Shaping a minibinder for a condensation domain

This site on a condensation domain-containing protein from Cyanophyceae poses a mixed chemical problem. A binder must satisfy the backbone hydrogen bonds of an exposed strand while fitting against helices and loops where greasy and polar groups lie side by side.

The target sequence: MEDLYPLSPMQQGILFHALLTPEAEAYLPQIQLTIEGLTDVPAFRAAWQQAIDRHPVLRTAFQWEQRDQPFQVVYRAIELPWQEADWRDREDPQAQLSEFLQRDRQQPFNLKAAPLMRLTLIRLGETRYHLIWTQHHLILDGWSAAIVLQEVFASARSSDSHPPRRPYRDYIACLQQQDLSAAKPFGKRA

The starting minibinder, 66 residues long: QNVIRAIYFHIDENGQLVLVIVFRDSDSGARLTVTIVFPDDDPEYSEADFLRLAMALSERFEEESQ

This is the structural model for those sequences.
């Protein structure tokens, strides 16, 4: 055990809701990644293990039954919750993916046992993969998930030399063009 | 080591907003392309969080490449 401390007010609300409405635990958030050009799966898995090692929230579980207030327990080390599947020979991988996502988001976490997340890597081609990152809001939200993804994909080791200048506005213009071509503010609006 | 070459959004065939990041290995030139979808039925995952991720990666891209 690395640390033990009380829940934040936001975490208390999330825990209270989870305990009062167990059916809601069957709708766990899933971040999905399609990855083209992945050739070193062991290195990719190691990057995720490093994220677990660097972020205490990814090693945190919760207790609430034996005390006046709930508390969270940070474990010193947690094995990466990693599963792999090979779907290269599947006839309709999109239908199978939809079915898997439904079943996976309906498998609740044991809130008393870290980690409150899991990763499933599905091989779809020689270097094409789909990663499903299923998590609980007690440990992650969009902001903190973004930080973890940033660390997993962007090497923590930048070149110590000054890299070539890239026109920052080219990326901003690309973002603006995508928004305008969508004719909608993000997501499902038609 | 992977260096970010491009970061952009687009709308996929399902009408979902996705974030695309293109990496290249600085030694081999090998390309890695990652397309990210946040859960669209979860209020704790918003388009603002996609924008924050894209901006944070863009800042590292300026530090790691020219």
């Amino acid at each position: 055990m690395e640390d033990l401390y009380p829940l934040s007010p936001m975490q208390q609300g999330i825990l209270f809701h989870a305990l009062l409405t167990p059916e809601a635990e069957a709708y766990l958030p899933q971040i999905q990644l399609t990855i083209e050009g992945l050739t070193d799966v062991p290195a990719f898995r190691a990057a995720w293990q490093q994220a677990i090692d660097r972020h205490p929230v990814l090693r945190t579980a919760f207790q609430w039954e034996q005390r006046d207030q709930p508390f969270q327990v940070v474990y010193r080390a947690i094995e990466l919750p990693w599963q792999e599947a090979d779907w290269r020979d599947r006839e309709d991988p999109q239908a199978q993916l939809s079915e898997f996502l439904q079943r996976d988001r309906q498998q609740p976490f044991n809130l008393k046992a870290a980690p409150l997340m899991r990763l499933t890597l599905i091989r779809l081609g020689e270097t094409r993969y789909h990663l499903i990152w299923t998590q609980h809001h007690l440990i992650l939200d969009g902001w903190s998930a973004a930080i973890v993804l940033q660390e997993v994909f962007a090497s923590a080791r930048s070149s110590d030399s000054h890299p070539p200048r890239r026109p920052y506005r080219d990326y901003i213009a690309c973002l603006q063009q995508q928004d305008l071509s969508a004719a909608k503010p993000f997501g499902k609006r038609a | 080591q992977n260096v970010i070459r491009a970061i952009y959004f687009h709308i996929d065939e399902n009408g979902q907003l996705v974030l695309v990041i293109v990496f290249r290995d600085s030694d081999s030139g090998a390309r890695l392309t990652v397309t990210i979808v946040f859960p669209d039925d979860d209020p704790e995952y918003s388009e603002a969080d996609f924008l924050r991720l894209a901006m944070a990666l863009s800042e590292r891209f300026e530090e790691e490449s020219q």

Every structure here is predicted, and every statement about binding is inferred from those structures rather than measured. Each design modifies the working design, the best so far. Numbered residues are the binder's unless marked as the target's.

What follows from leucine in place of Phe9, glutamine in place of Leu51, lysine in place of Leu57 and methionine in place of Glu62? A large predicted loss. Phe9 and Leu51 rest against target Leu175 and Phe186 respectively, and their replacements do not. Lys57 trades packing on target Gln150 for a salt bridge to target Asp170, apparently too little compensation.

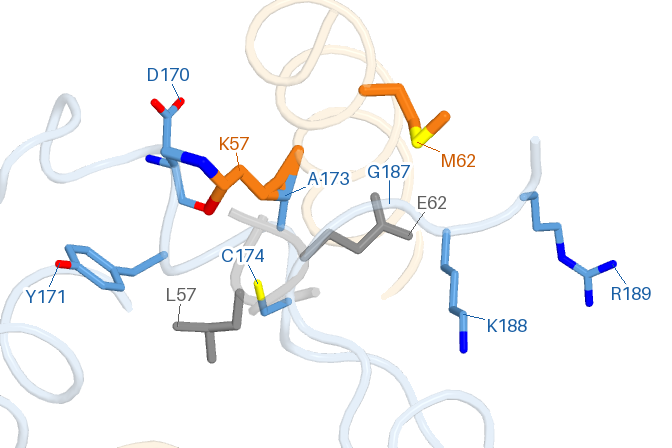
Lysine in place of Leu57 and methionine in place of Glu62 near target Asp170 and Tyr171, with old side chains gray, new ones orange and target residues blue. The close-ups each come from a single predicted structure, whose polar contacts are dashed; only those that persist from model to model count as bonds in the text.

How does histidine in place of Tyr45 fare? It gives a predicted loss. From the binder's helix, tyrosine hydrogen-bonds to target Gln135 and nestles among target Pro29, Ile31, His137, Asp141 and Gly142. Histidine only grazes target Pro29, probably being too short to span this pocket.

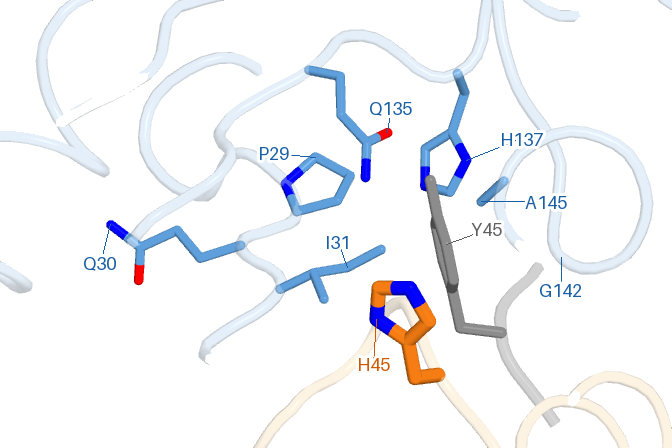
Histidine in place of Tyr45, with target Pro29, Gln135 and His137.

What about tyrosine in place of Ala6, threonine in place of Gly15, serine in place of Glu44 and histidine in place of Leu57? The predicted loss is large. Ser44 removes a like charge beside target Asp141, and His57 hydrogen-bonds to target Gln150. But the binder shifts, parting Pro39 from target Ile31 and Leu51 from target Phe186, which may outweigh both.

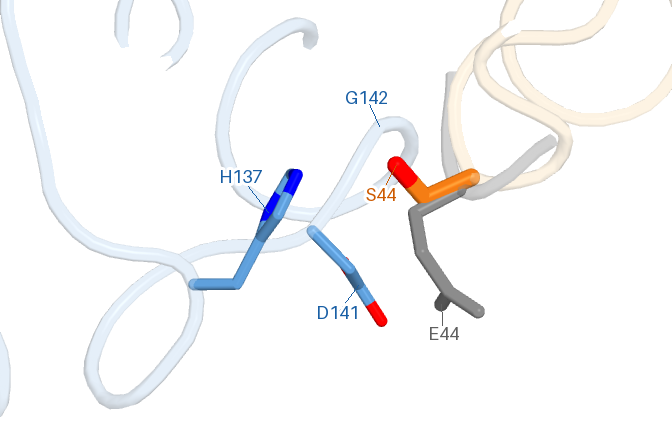
Serine in place of Glu44, with target His137, Asp141 and Gly142.

What comes of arginine in place of Thr33, phenylalanine in place of Val34, valine in place of Arg60 and histidine in place of Glu64? Another large predicted loss. On the binder's third strand, position 33 loses its backbone hydrogen bond to target Glu36 and position 34 leaves target Leu33, suggesting disrupted strand pairing. Arg60's hydrogen bond to target Gln150 also goes.

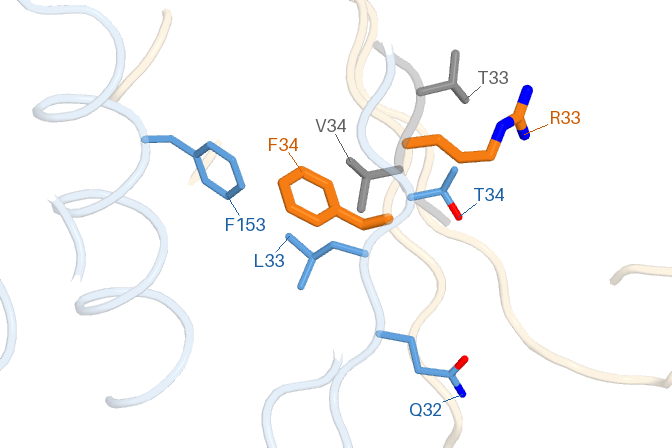
Arginine in place of Thr33 and phenylalanine in place of Val34, with target Leu33 and Phe153.

How does the loop after that strand respond to valine in place of Pro39? With a predicted loss. Proline lies against target Pro29, Gln30 and Ile31, whereas valine merely brushes target Gln32 and the binder docks differently. The ring likely supplies both fit and rigidity.

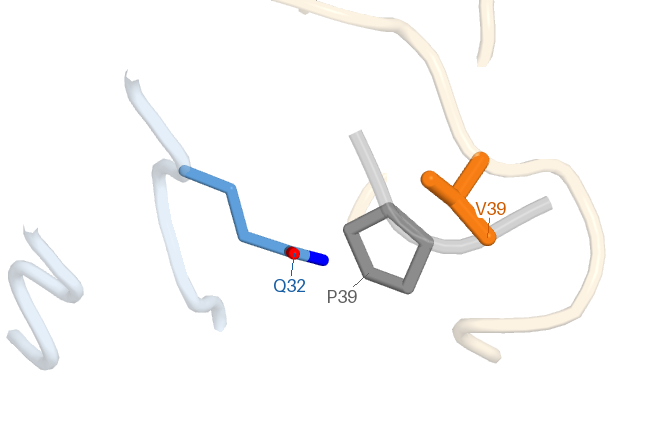
Valine in place of Pro39, with target Gln32.

What happens with isoleucine in place of Arg5, valine in place of Thr33, phenylalanine in place of Tyr45 and leucine in place of Glu64? This design shows a predicted loss. Val33 preserves the backbone pairing, but Phe45 cannot hydrogen-bond to target Gln135 and retains only target His137. The missing hydroxyl is a plausible cause, though not isolated.

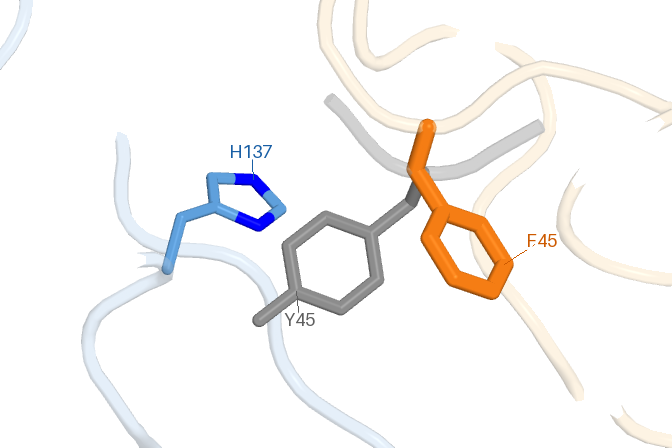
Phenylalanine in place of Tyr45, with target His137.

What does lysine in place of Leu17 do? The prediction is essentially unchanged. This second-strand position loses contact with target Phe186, while Val34 picks up target Ile35. The leucine's contact seems dispensable or readily offset.

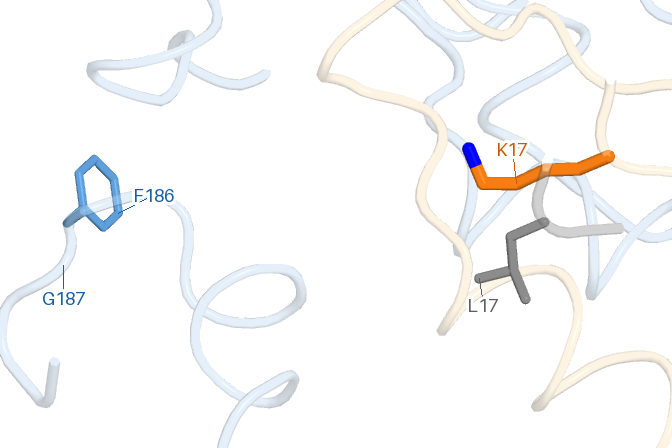
Lysine in place of Leu17, with target Phe186 and Gly187.

And isoleucine in place of Phe23, glutamine in place of Glu44, histidine in place of Asp49 and leucine in place of Glu64? Together they bring a large predicted loss. Position 23 no longer reaches target Phe153, and target Gly142 loses both its backbone hydrogen bond with position 44 and its packing with position 49. Loosening two separate patches may explain the size.

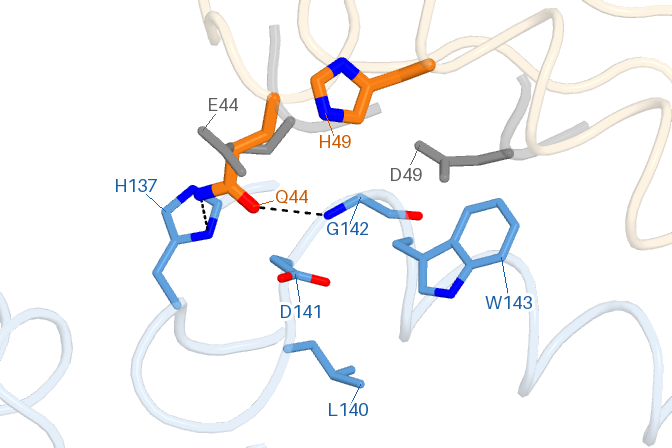
Glutamine in place of Glu44 and histidine in place of Asp49, with target His137, Asp141 and Gly142.

How does arginine in place of Val37 fare? It gives a predicted gain. Arginine keeps this strand position's backbone hydrogen bond to target Gln32 and adds a hydrogen bond to target Thr34, which valine's side chain cannot make. Ile36 and Leu57 also settle against target Phe153, which may contribute. This becomes the working design.

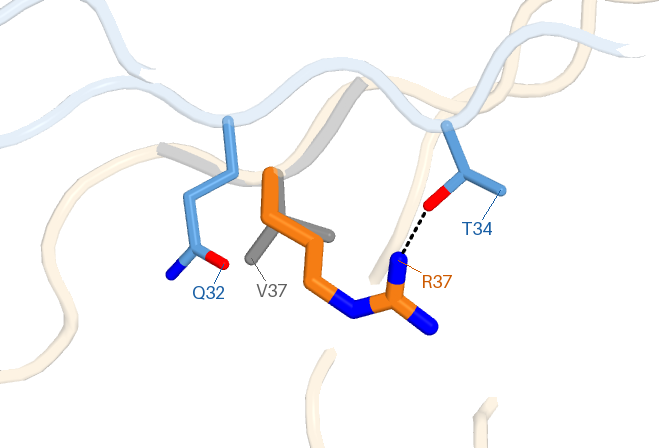
Arginine in place of Val37, with target Gln32 and Thr34.

What follows from arginine in place of Gln1, asparagine in place of Arg31, tyrosine in place of Asp49 and isoleucine in place of Ala56? A predicted loss. Tyr49 touches target Gly142 as aspartate does, while position 56 moves from target Gln150 to target Trp143. Glu44 loses its backbone hydrogen bond to target Gly142, perhaps because the added bulk displaces the helix.

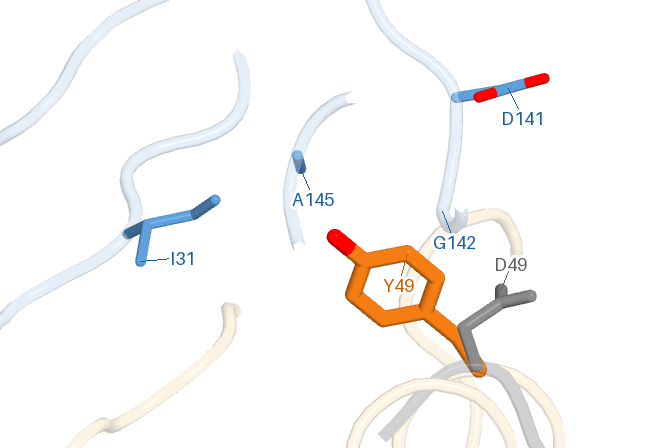
Tyrosine in place of Asp49, with target Ile31, Gly142 and Ala145.

What about serine in place of Gln1, valine in place of Thr33, isoleucine in place of Asp49 and asparagine in place of Arg52? The result is a predicted gain. Where Asp49 meets only target Gly142, Ile49 also reaches target Ile31 and Ala145, a nonpolar patch that should prefer hydrocarbon to charge. Val33 and Asn52 keep their predecessors' contacts, and Ser1 lets go of target Arg157. No substitution is isolated, and all four join Arg37 in the working design.

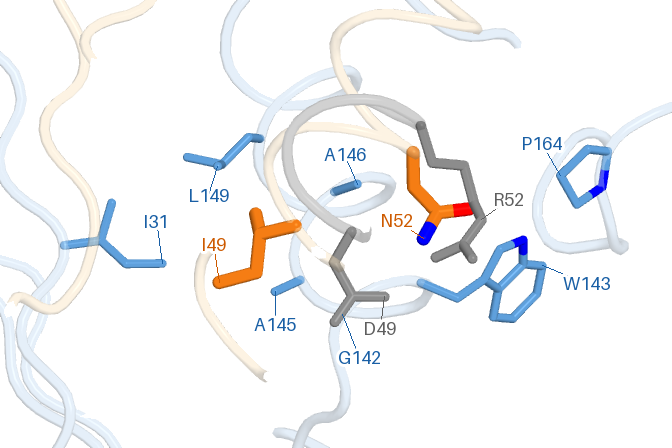
Isoleucine in place of Asp49 and asparagine in place of Arg52, with target Ile31, Trp143 and Ala145.

What comes of glycine in place of Asp41, phenylalanine in place of Tyr45, methionine in place of Leu53 and aspartate in place of Glu59? The predicted loss is large. Although Met53 adds contact with target Ala146, the hydrogen bond to target Gln135 disappears and Ile49 leaves target Ile31. Glycine may also slacken the loop.

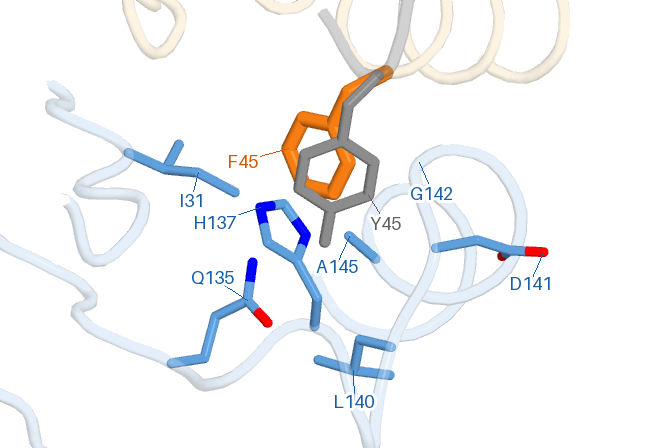
Phenylalanine in place of Tyr45, with target Ile31, Gln135 and Gly142.

What happens with tyrosine in place of Phe23, alanine in place of Met55, glutamine in place of Glu59 and alanine in place of Arg60? The prediction holds about level. Tyr23 still offers target Phe153 an aromatic ring. Met55's contacts with target Tyr171 vanish, but Phe9 moves against that residue, possibly compensating. The working design stays as it is.

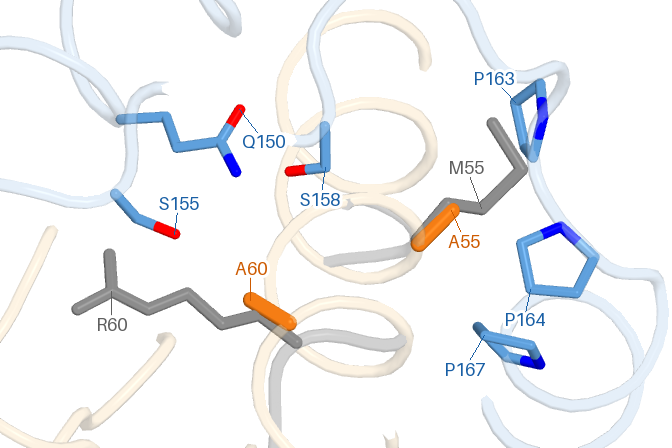
Alanine in place of both Met55 and Arg60, with target Gln150 and Ser155.

And leucine in place of Ile7, phenylalanine in place of Tyr45, glycine in place of Ala48 and methionine in place of Asn52? A large predicted loss results. Of tyrosine's partners, Phe45 keeps only target Pro29, and Ile49 slips off target Ile31 and Ala145. The hydroxyl is again a suspect, though glycine could also weaken the helix.

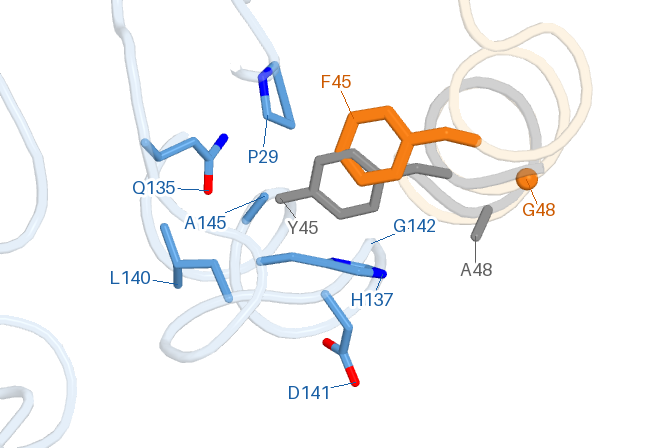
Phenylalanine in place of Tyr45 and glycine in place of Ala48, with target Pro29, Gln135 and Gly142.

What does proline in place of Asp41 do? It causes a large predicted loss. In the working design, aspartate only skims target Arg105, and proline has no lasting contact, so contacts explain little. Proline may distort the loop between Pro39 and Tyr45.

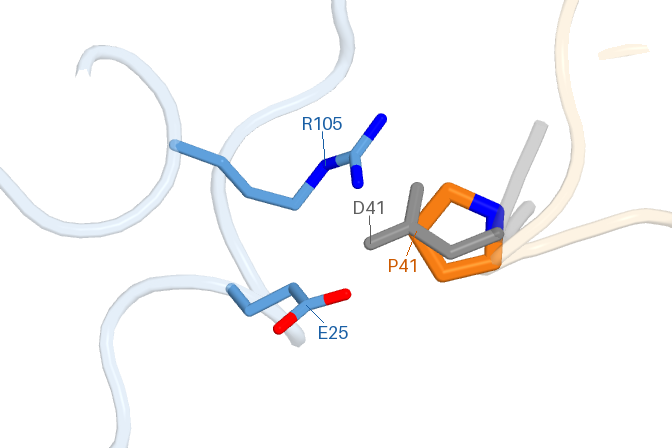
Proline in place of Asp41, with target Glu25 and Arg105.

How do aspartate in place of Thr35, asparagine in place of Arg37, leucine in place of Phe38 and glutamine in place of Glu59 fare? They produce a large predicted loss. Backbone hydrogen bonds to target Gln32 and Thr34 survive, but Pro39 lifts away from target Pro29 and Ile31. Aspartate and asparagine are poor strand formers and may unsettle the adjoining loop.

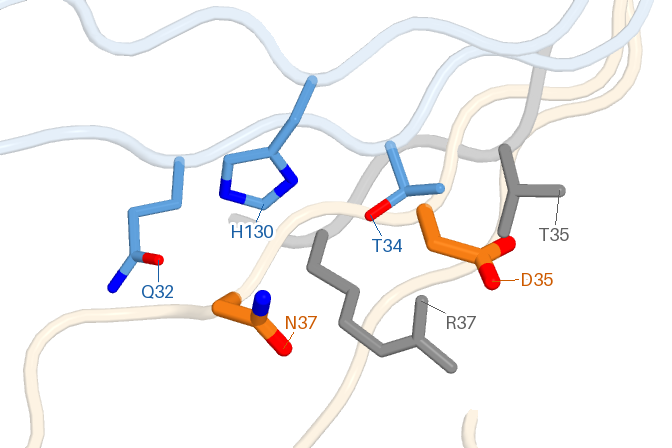
Aspartate in place of Thr35 and asparagine in place of Arg37, with target Gln32, Thr34 and His130.

The best design overall carries Ser1, Val33, Arg37, Ile49 and Asn52. It shows a large predicted gain over the start, with a confidently modelled interface.

Its sequence: SNVIRAIYFHIDENGQLVLVIVFRDSDSGARLVVTIRFPDDDPEYSEAIFLNLAMALSERFEEESQ

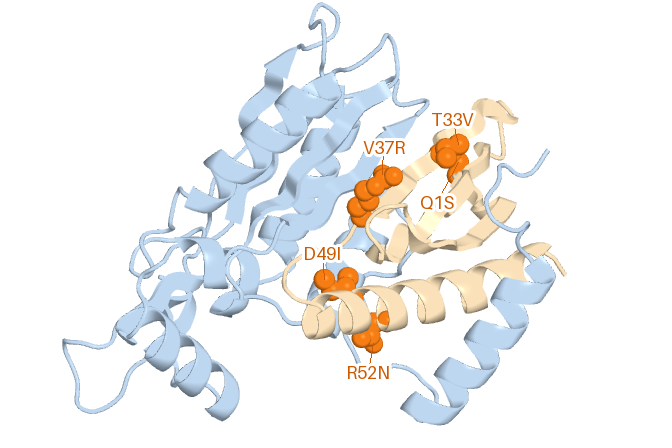
The final complex, with the target pale blue, the binder pale orange and side chains that differ from the start as orange spheres.

The predictions favor a binder strand whose positions 33, 35 and 37 pair through the backbone with target Glu36, Thr34 and Gln32. Arginine is preferred at 37, although its extra hydrogen bond does not persist in the final model. Nonpolar Leu32, Val34 and Ile36, with an aromatic ring at 23, cover the surface around target Leu33 and Phe153.

They also favor proline at 39, tyrosine at 45 to hydrogen-bond with target Gln135, and probably a medium-sized hydrophobic residue at 49 against target Ile31 and Ala145. Single substitutions argue against valine at 39, proline at 41 and histidine at 45. Less directly, the combined ones argue against phenylalanine at 45 and against disturbing the paired strand.